# Mutating an antibody Fv against the phage tail tube protein FII

A lysine sets the tone of this epitope: it stands among other basic residues, on a surface built mostly of strands, and both antibody chains come near it. The target is the phage tail tube protein FII, whose subunits stack into the tube that phage DNA passes through.

Target sequence: MAIDQSVINFAVYEDSVEYLGMSKVTLPDVTFLTQSISGAGVGGNVEAVILGHLEAMTLGLEFRTTTPQSVQLSELRRHSIDLRVANQYEDPVAGTVEARKEKHIFVVVPKSTKGGAIAPATPTSGSGEYAVRYWATYINGKKVRELDPLNFICYINGVDYLAGVRAALGK

Starting antibody Fv, heavy chain (HC) and light chain (LC): VH: EVQLVQSGAEVKKPGESLKISCKASGYSITSYWIGWVRQMPGKGLEWMGIIYAKDSDIRYSPSFQGQVTISADKSISTAYLQWSSLKASDTAMYYCARQDDFSNSLEYWGQGTLVTVSS VL: DIQMTQSPSSLSASVGDRVTITCQASQDVIFLLNWYQQKPGKAPKLLIYDAKRLQTGVPSRFSGSGSGTDFTLTISSLQPEDIATYYCQQTRSSYRTTFGQGTKVEIK

That lysine is Lys142 of the target. Lys101, Lys103, Lys143 and Arg84 add to the positive charge, while Asp15, Asp82, Glu146 and Asp148 supply acidic spots. Tyr134, Tyr138, Ile105 and Val107 offer greasier ground. Antibody residues are numbered sequentially along each chain and always carry an HC or LC label; residues without one belong to the target.

Every structure and every verdict on binding here is a model's reasoned guess, not a measurement. Each mutant is built on the best design so far, and its mutations are carried forward only if it is predicted to bind better.

## 1. HC p.Asn104Thr + LC p.Ile30Tyr

HC Asn104, in CDR-H3, only grazes Tyr138 and Gly141. LC Ile30, in CDR-L1, nestles against Val107 and Tyr134.

In the p.Asn104Thr + p.Ile30Tyr variant, predicted recognition of the target is poorer than in the best design so far, which stays as it was. LC Tyr30 still reaches Val107 and Tyr134, HC Thr104 keeps a slight touch on Gly141, and LC Arg53 even gains contacts with Tyr13 and Ser16. The contacts therefore don't explain the loss.

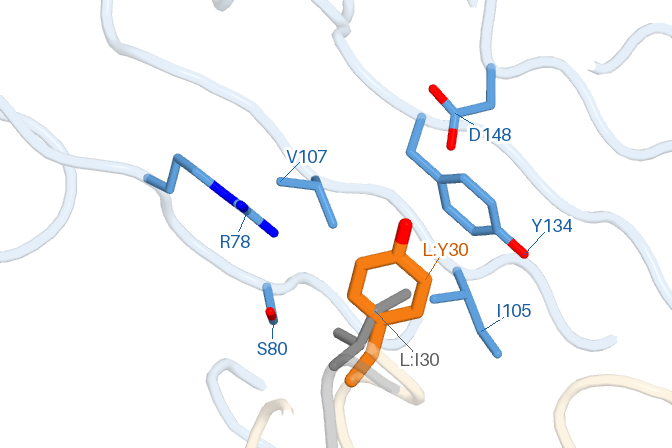
LC p.Ile30Tyr near Val107 and Tyr134, with the old side chain in gray, the new one in orange and the target's residues in blue. These views use one predicted model apiece and draw its polar contacts as dashes; a bond that most other predictions lack is treated as absent in the text.

## 2. HC p.Trp33Leu + LC p.Ile30Ser

HC Trp33, in CDR-H1, lies against Lys142. LC Ile30 is again the residue beside Val107 and Tyr134.

Predicted affinity after p.Trp33Leu + p.Ile30Ser stands far below that of the best design so far, which is retained. The model no longer places either new side chain with confidence. Serine is small and polar, so it probably gives up the greasy contact isoleucine makes, but the pair cannot be separated here.

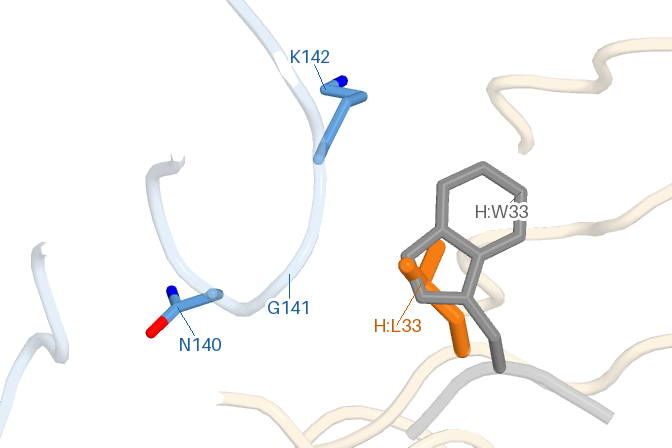
HC p.Trp33Leu near Asn140, Gly141 and Lys142.

## 3. LC p.Phe31Tyr + LC p.Tyr95Pro

LC Phe31, in CDR-L1, rests on Ser16, Ser80, Asp82 and Ile105. LC Tyr95, in CDR-L3, makes only slight contact with Lys142, Lys143 and Tyr155.

The way I see it, p.Phe31Tyr + p.Tyr95Pro is a predicted non-event for binding, and neither mutation is carried forward. LC Tyr31 keeps all four neighbors and adds a hydrogen bond to Asp82, while LC Pro95 finds no lasting partner. Tyrosine is still aromatic, which probably lets it stand in for phenylalanine.

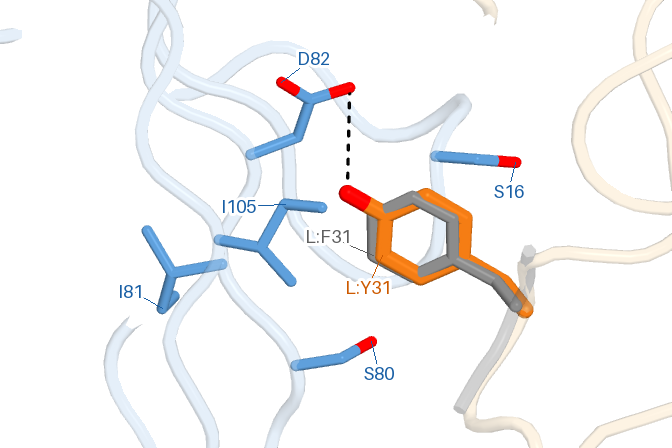
LC p.Phe31Tyr near Ser16, Ser80, Asp82 and Ile105.

## 4. HC p.Asp101Asn + HC p.Phe102Tyr

Both residues belong to CDR-H3. HC Asp101 sits against Lys101 and Asn140 and forms a salt bridge with Lys101. HC Phe102 covers Arg84, Lys101 and Lys103, and its backbone hydrogen-bonds to Lys103.

After p.Asp101Asn + p.Phe102Tyr, the binder is expected to hold on to the target about as tightly as the best design so far does, so that design stands. HC Asn101 loses the salt bridge but keeps both neighbors and gains a backbone hydrogen bond with Gly141. HC Tyr102 stays on Arg84 and Lys101, keeps its backbone bond to Lys103 and adds a side-chain bond to the backbone of Val85. The new hydrogen bonds may offset the lost charge pair.

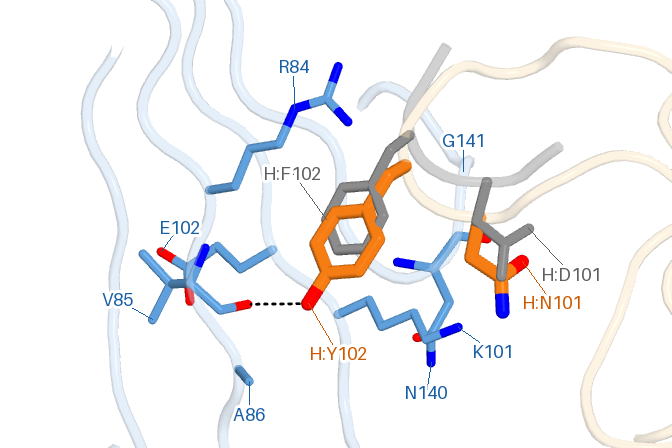
HC p.Asp101Asn and HC p.Phe102Tyr near Arg84, Val85, Lys101 and Asn140.

## 5. HC p.Asp57Phe + LC p.Arg92Pro

HC Asp57, in CDR-H2, forms a salt bridge with Lys142. LC Arg92, in CDR-L3, leans on Tyr134, hydrogen-bonds to Lys143 through its backbone, and pairs with the acids Glu146 and Asp148.

In the p.Asp57Phe + p.Arg92Pro variant, modelled recognition of the target is poorer than in the best design so far, which remains in place. HC Phe57 still covers Lys142, but LC Pro92 does no more than brush Tyr138. Neither replacement carries a charge, so the lost salt bridges are a likely reason.

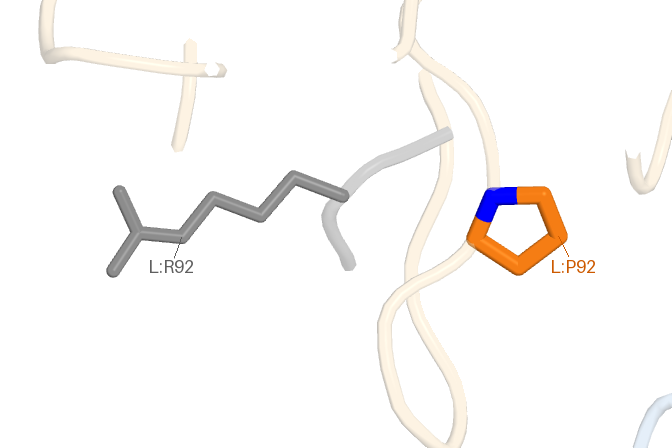
LC p.Arg92Pro, with the old binder laid onto the new pose; no target residue is close enough to be drawn.

## 6. LC p.Phe31Tyr + LC p.Tyr95Ser

LC Phe31 still rests on Ser16, Ser80, Asp82 and Ile105, and LC Tyr95 still has only its faint contacts with Lys142, Lys143 and Tyr155.

Predicted affinity after p.Phe31Tyr + p.Tyr95Ser stands level with that of the best design so far, and nothing changes in that design. LC Tyr31 again keeps its neighbors and bonds to Asp82; LC Ser95 has no stable contact. Little was held at position 95, which may be why little is lost.

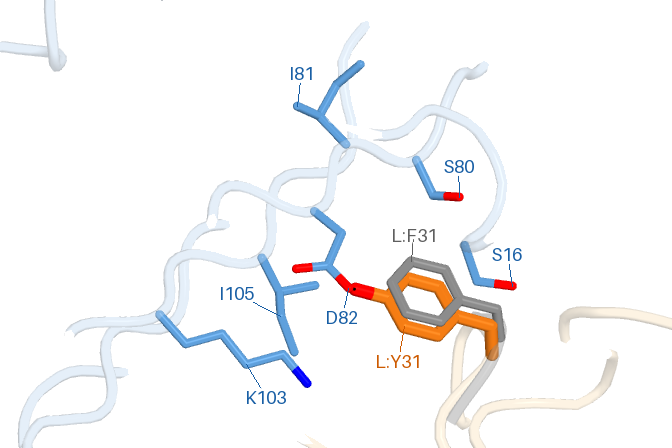
LC p.Phe31Tyr near Ser16, Ser80, Asp82 and Ile105.

## 7. LC p.Ile30Lys + LC p.Arg53Leu

LC Ile30 touches Val107 and Tyr134. LC Arg53, in CDR-L2, sits on Ser16 and hydrogen-bonds to its backbone, but also lies close to Arg84, a like charge.

The way I see it, p.Ile30Lys + p.Arg53Leu is a predicted loss for binding, and the best design so far is kept. LC Lys30 gains a salt bridge with Asp148 and stays on Tyr134, but no longer covers Val107. LC Leu53 keeps only its contact with Ser16. A charged lysine is probably a poor substitute for isoleucine beside a valine.

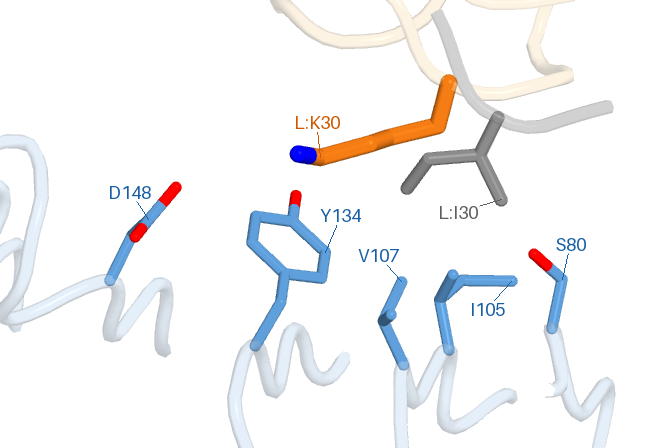
LC p.Ile30Lys near Val107, Tyr134 and Asp148.

## 8. HC p.Phe102Gln + LC p.Ile30Trp

HC Phe102 covers Arg84, Lys101 and Lys103, with its backbone bonded to Lys103. LC Ile30 keeps its place on Val107 and Tyr134.

After p.Phe102Gln + p.Ile30Trp, the binder is predicted to hold on to the target far more loosely than the best design so far does, and that design stands. HC Gln102 retains Arg84 and the backbone bond but leaves both lysines uncovered. LC Trp30 keeps the old neighbors. The missing aromatic ring at HC 102 is a plausible cause, though the tryptophan may share the blame.

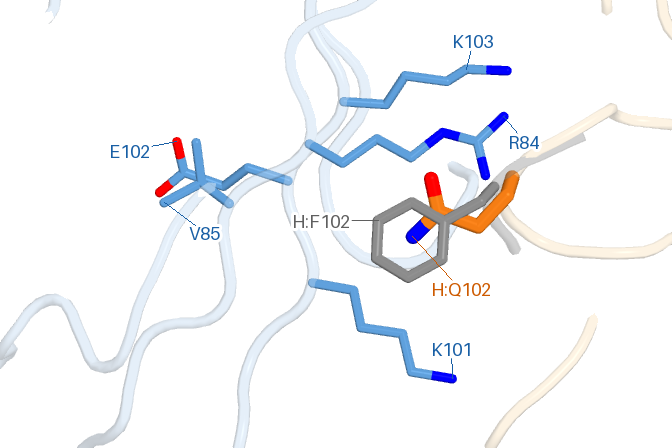
HC p.Phe102Gln near Arg84, Lys101 and Lys103.

## 9. HC p.Trp33Gln + LC p.Lys52Tyr

HC Trp33 lies against Lys142. LC Lys52, in CDR-L2, rests on Val17.

In the p.Trp33Gln + p.Lys52Tyr variant, predicted recognition of the target is about equal to that of the best design so far, which carries on unaltered. HC Gln33 makes only light contact around Lys142, but HC Tyr52 and HC Asp57 now press against that lysine. LC Tyr52 moves onto Asp15 and Ser16. Those neighbors probably make up for the missing tryptophan.

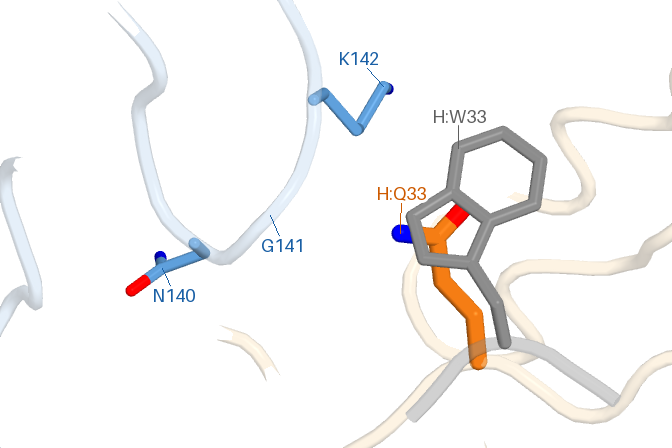
HC p.Trp33Gln near Asn140, Gly141 and Lys142.

## 10. HC p.Asp101Asn + LC p.Tyr95Pro

HC Asp101 touches Lys101 and Asn140 and holds a salt bridge with Lys101. LC Tyr95 has its slight contacts with Lys142, Lys143 and Tyr155.

Predicted affinity after p.Asp101Asn + p.Tyr95Pro stands above that of the best design so far, so both mutations are carried forward. HC Asn101 keeps its two neighbors without the salt bridge, and LC Pro95 now sits firmly on Lys142. HC Gln99 gains a hydrogen bond to the backbone of Gly141, while LC Arg92 loses its salt bridge with Asp148. The firmer contact with Lys142 may help, but the gain belongs to the pair: each mutation appeared earlier, with a different partner, in a mutant that broke even.

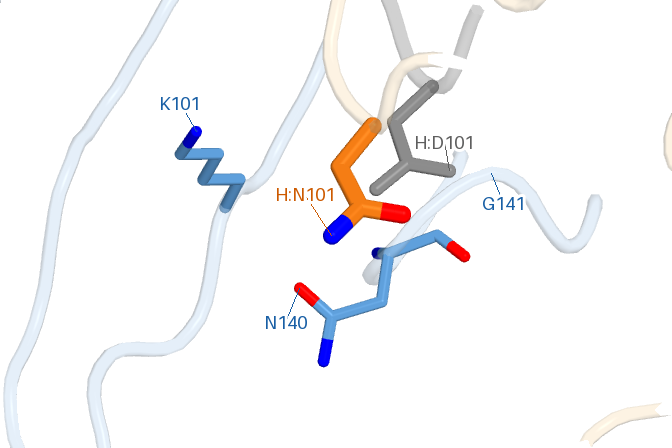
HC p.Asp101Asn near Lys101, Asn140 and Gly141.

## 11. LC p.Phe31Ile + LC p.Arg53Ser

LC Phe31 rests on Ser16, Ser80, Asp82 and Ile105. LC Arg53 now touches Tyr13 and Arg84, and its side chain bonds to the backbone of Ser16; its charge still faces that of Arg84.

The way I see it, p.Phe31Ile + p.Arg53Ser is a predicted gain for binding, and both mutations join the best design so far. Yet the contacts shrink: LC Ile31 keeps only Ile105, and LC Ser53 merely skims Ser16. Removing a positive charge beside Arg84 may help, but LC p.Arg53Leu did that too, in a mutant that came out worse, so the reason stays open.

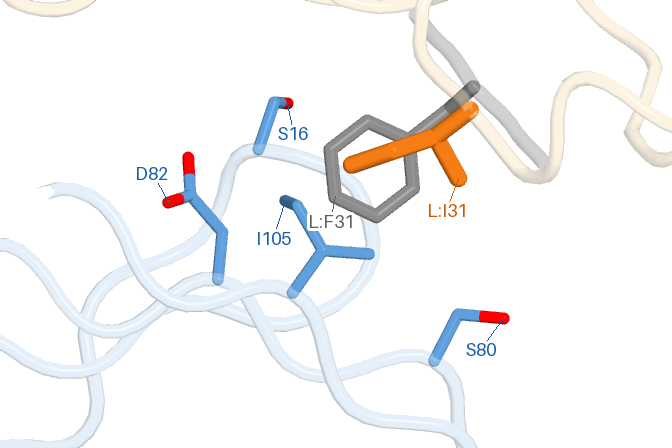
LC p.Phe31Ile near Ser16, Ser80, Asp82 and Ile105.

## 12. HC p.Arg59Gly + LC p.Ser94Arg

HC Arg59, in CDR-H2, lies near the like charge of Lys142. LC Ser94, in CDR-L3, sits on Tyr138, bonds through its side chain to the backbone of Gly141, and shares a backbone hydrogen bond with Lys143.

After p.Arg59Gly + p.Ser94Arg, the binder is predicted to hold on to the target more loosely than the best design so far does, and that design is kept. HC Gly59 has no steady contact. LC Arg94 keeps only the bond to Gly141. A bulky positive side chain probably fits badly so close to Lys142 and Lys143.

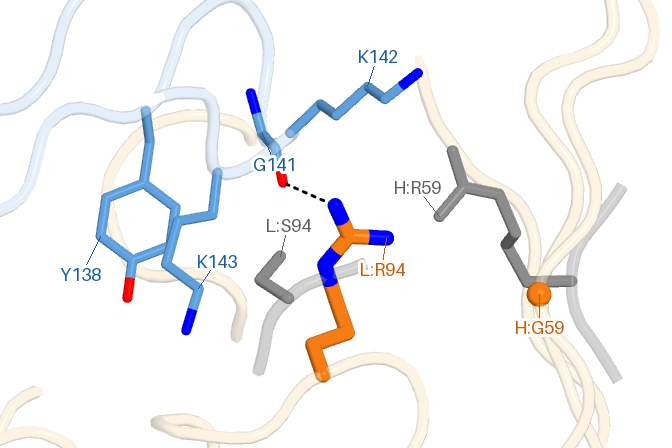
HC p.Arg59Gly and LC p.Ser94Arg near Tyr138, Gly141, Lys142 and Lys143.

## 13. HC p.Arg59Trp + LC p.Ser93Thr

HC Arg59 again faces Lys142, charge to like charge. LC Ser93, in CDR-L3, just reaches Lys143.

In the p.Arg59Trp + p.Ser93Thr variant, modelled recognition of the target is about equal to that of the best design so far, which goes on as before. HC Trp59 lies flush with Lys142, and LC Thr93 behaves like the serine. LC Arg92 loses its backbone bond to Lys143, which may cancel what the tryptophan adds.

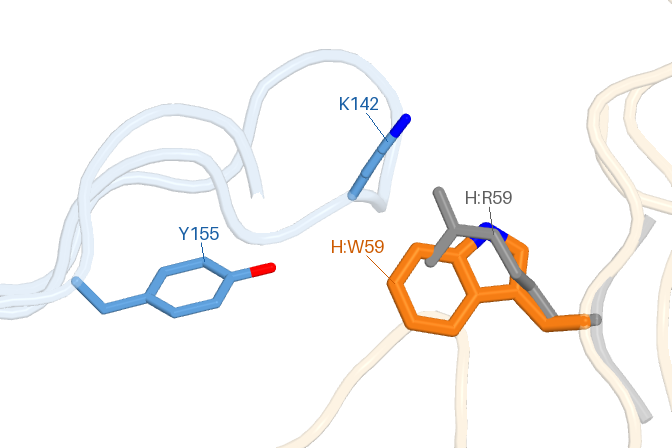
HC p.Arg59Trp near Lys142 and Tyr155.

## 14. HC p.Asn101Asp + LC p.Pro95Tyr

HC Asn101 touches Lys101 and Asn140. LC Pro95 sits on Lys142. This mutant restores the starting residue at both positions.

Predicted affinity after p.Asn101Asp + p.Pro95Tyr stands far below that of the best design so far, which is unchanged. HC Asp101 regains its salt bridge with Lys101, but LC Tyr95 only grazes Lys142 and Lys143, and HC Gln99 loses its bond to Gly141. One charge pair apparently doesn't make up for these losses.

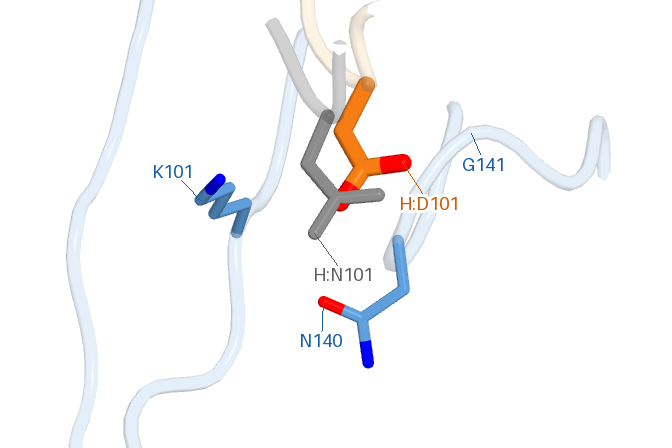
HC p.Asn101Asp near Lys101, Asn140 and Gly141.

## 15. HC p.Asn104Thr + LC p.Pro95Gln

HC Asn104 lightly touches Lys103, Tyr138 and Gly141. LC Pro95 holds its place on Lys142.

The way I see it, p.Asn104Thr + p.Pro95Gln is a predicted loss for binding, and the best design so far stays. HC Thr104 settles on Gly141, but LC Gln95 makes only passing contact with Gly141, Lys142 and Lys143. Losing proline's firmer hold on Lys142 is a likely factor.

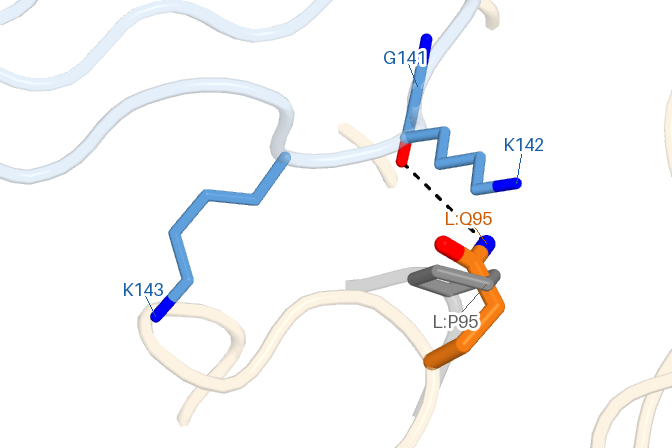
LC p.Pro95Gln near Gly141, Lys142 and Lys143.

## 16. LC p.Ile30Ser + LC p.Pro95Leu

LC Ile30 now covers Ile105 as well as Val107 and Tyr134. LC Pro95 sits on Lys142.

After p.Ile30Ser + p.Pro95Leu, the binder is expected to hold on to the target far more loosely than the best design so far does, and that design remains. Neither new side chain is placed with confidence. Small, polar serine probably cannot replace isoleucine among these greasy neighbors, though leucine may contribute to the loss.

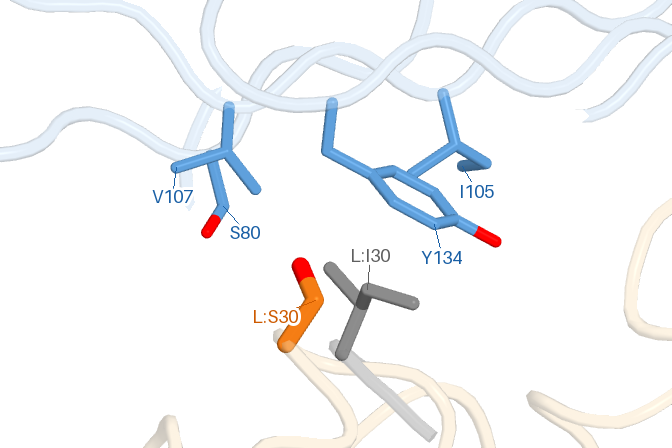
LC p.Ile30Ser near Ile105, Val107 and Tyr134.

## The overall best design

The best design overall is the mutant from section 11, predicted to bind better than the start. It carries HC p.Asp101Asn, LC p.Phe31Ile, LC p.Arg53Ser and LC p.Tyr95Pro.

Final antibody Fv, HC and LC: VH: EVQLVQSGAEVKKPGESLKISCKASGYSITSYWIGWVRQMPGKGLEWMGIIYAKDSDIRYSPSFQGQVTISADKSISTAYLQWSSLKASDTAMYYCARQDNFSNSLEYWGQGTLVTVSS VL: DIQMTQSPSSLSASVGDRVTITCQASQDVIILLNWYQQKPGKAPKLLIYDAKSLQTGVPSRFSGSGSGTDFTLTISSLQPEDIATYYCQQTRSSPRTTFGQGTKVEIK

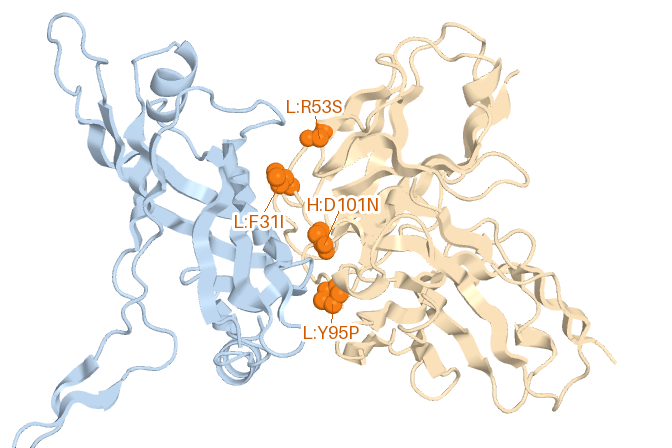
The whole final complex, with the target in pale blue, the binder in pale orange and the side chains that differ from the start as orange spheres.

## What this target wants from a binder

The predictions favor a greasy, mid-sized side chain at LC 30, over Ile105, Val107 and Tyr134. Isoleucine outdoes every replacement tried, and both mutants with serine fall far behind, although each replacement came with a second mutation. At HC 102 they favor an aromatic ring over Arg84 and Lys101: tyrosine appears in a mutant that breaks even, glutamine in one that falls far behind.

Around Lys142, proline suits LC 95 once HC 101 is asparagine; undoing both together is costly. HC Asp57 and LC Arg92 offer charges that match Lys142 and Glu146, and the one mutant that removes both is predicted to be worse. HC Trp33 also covers Lys142, but glutamine in its place can break even when neighbors step in.

LC 31 accepts tyrosine without clear change, and isoleucine there is part of a gain shared with serine at LC 53. What to avoid, on these predictions, is a polar or charged residue at LC 30, the loss of the ring at HC 102 and, more tentatively, extra positive charge at LC 94 and threonine at HC 104. A new salt bridge or a longer list of contacts is no guarantee: some mutants gain them and are still predicted to bind worse.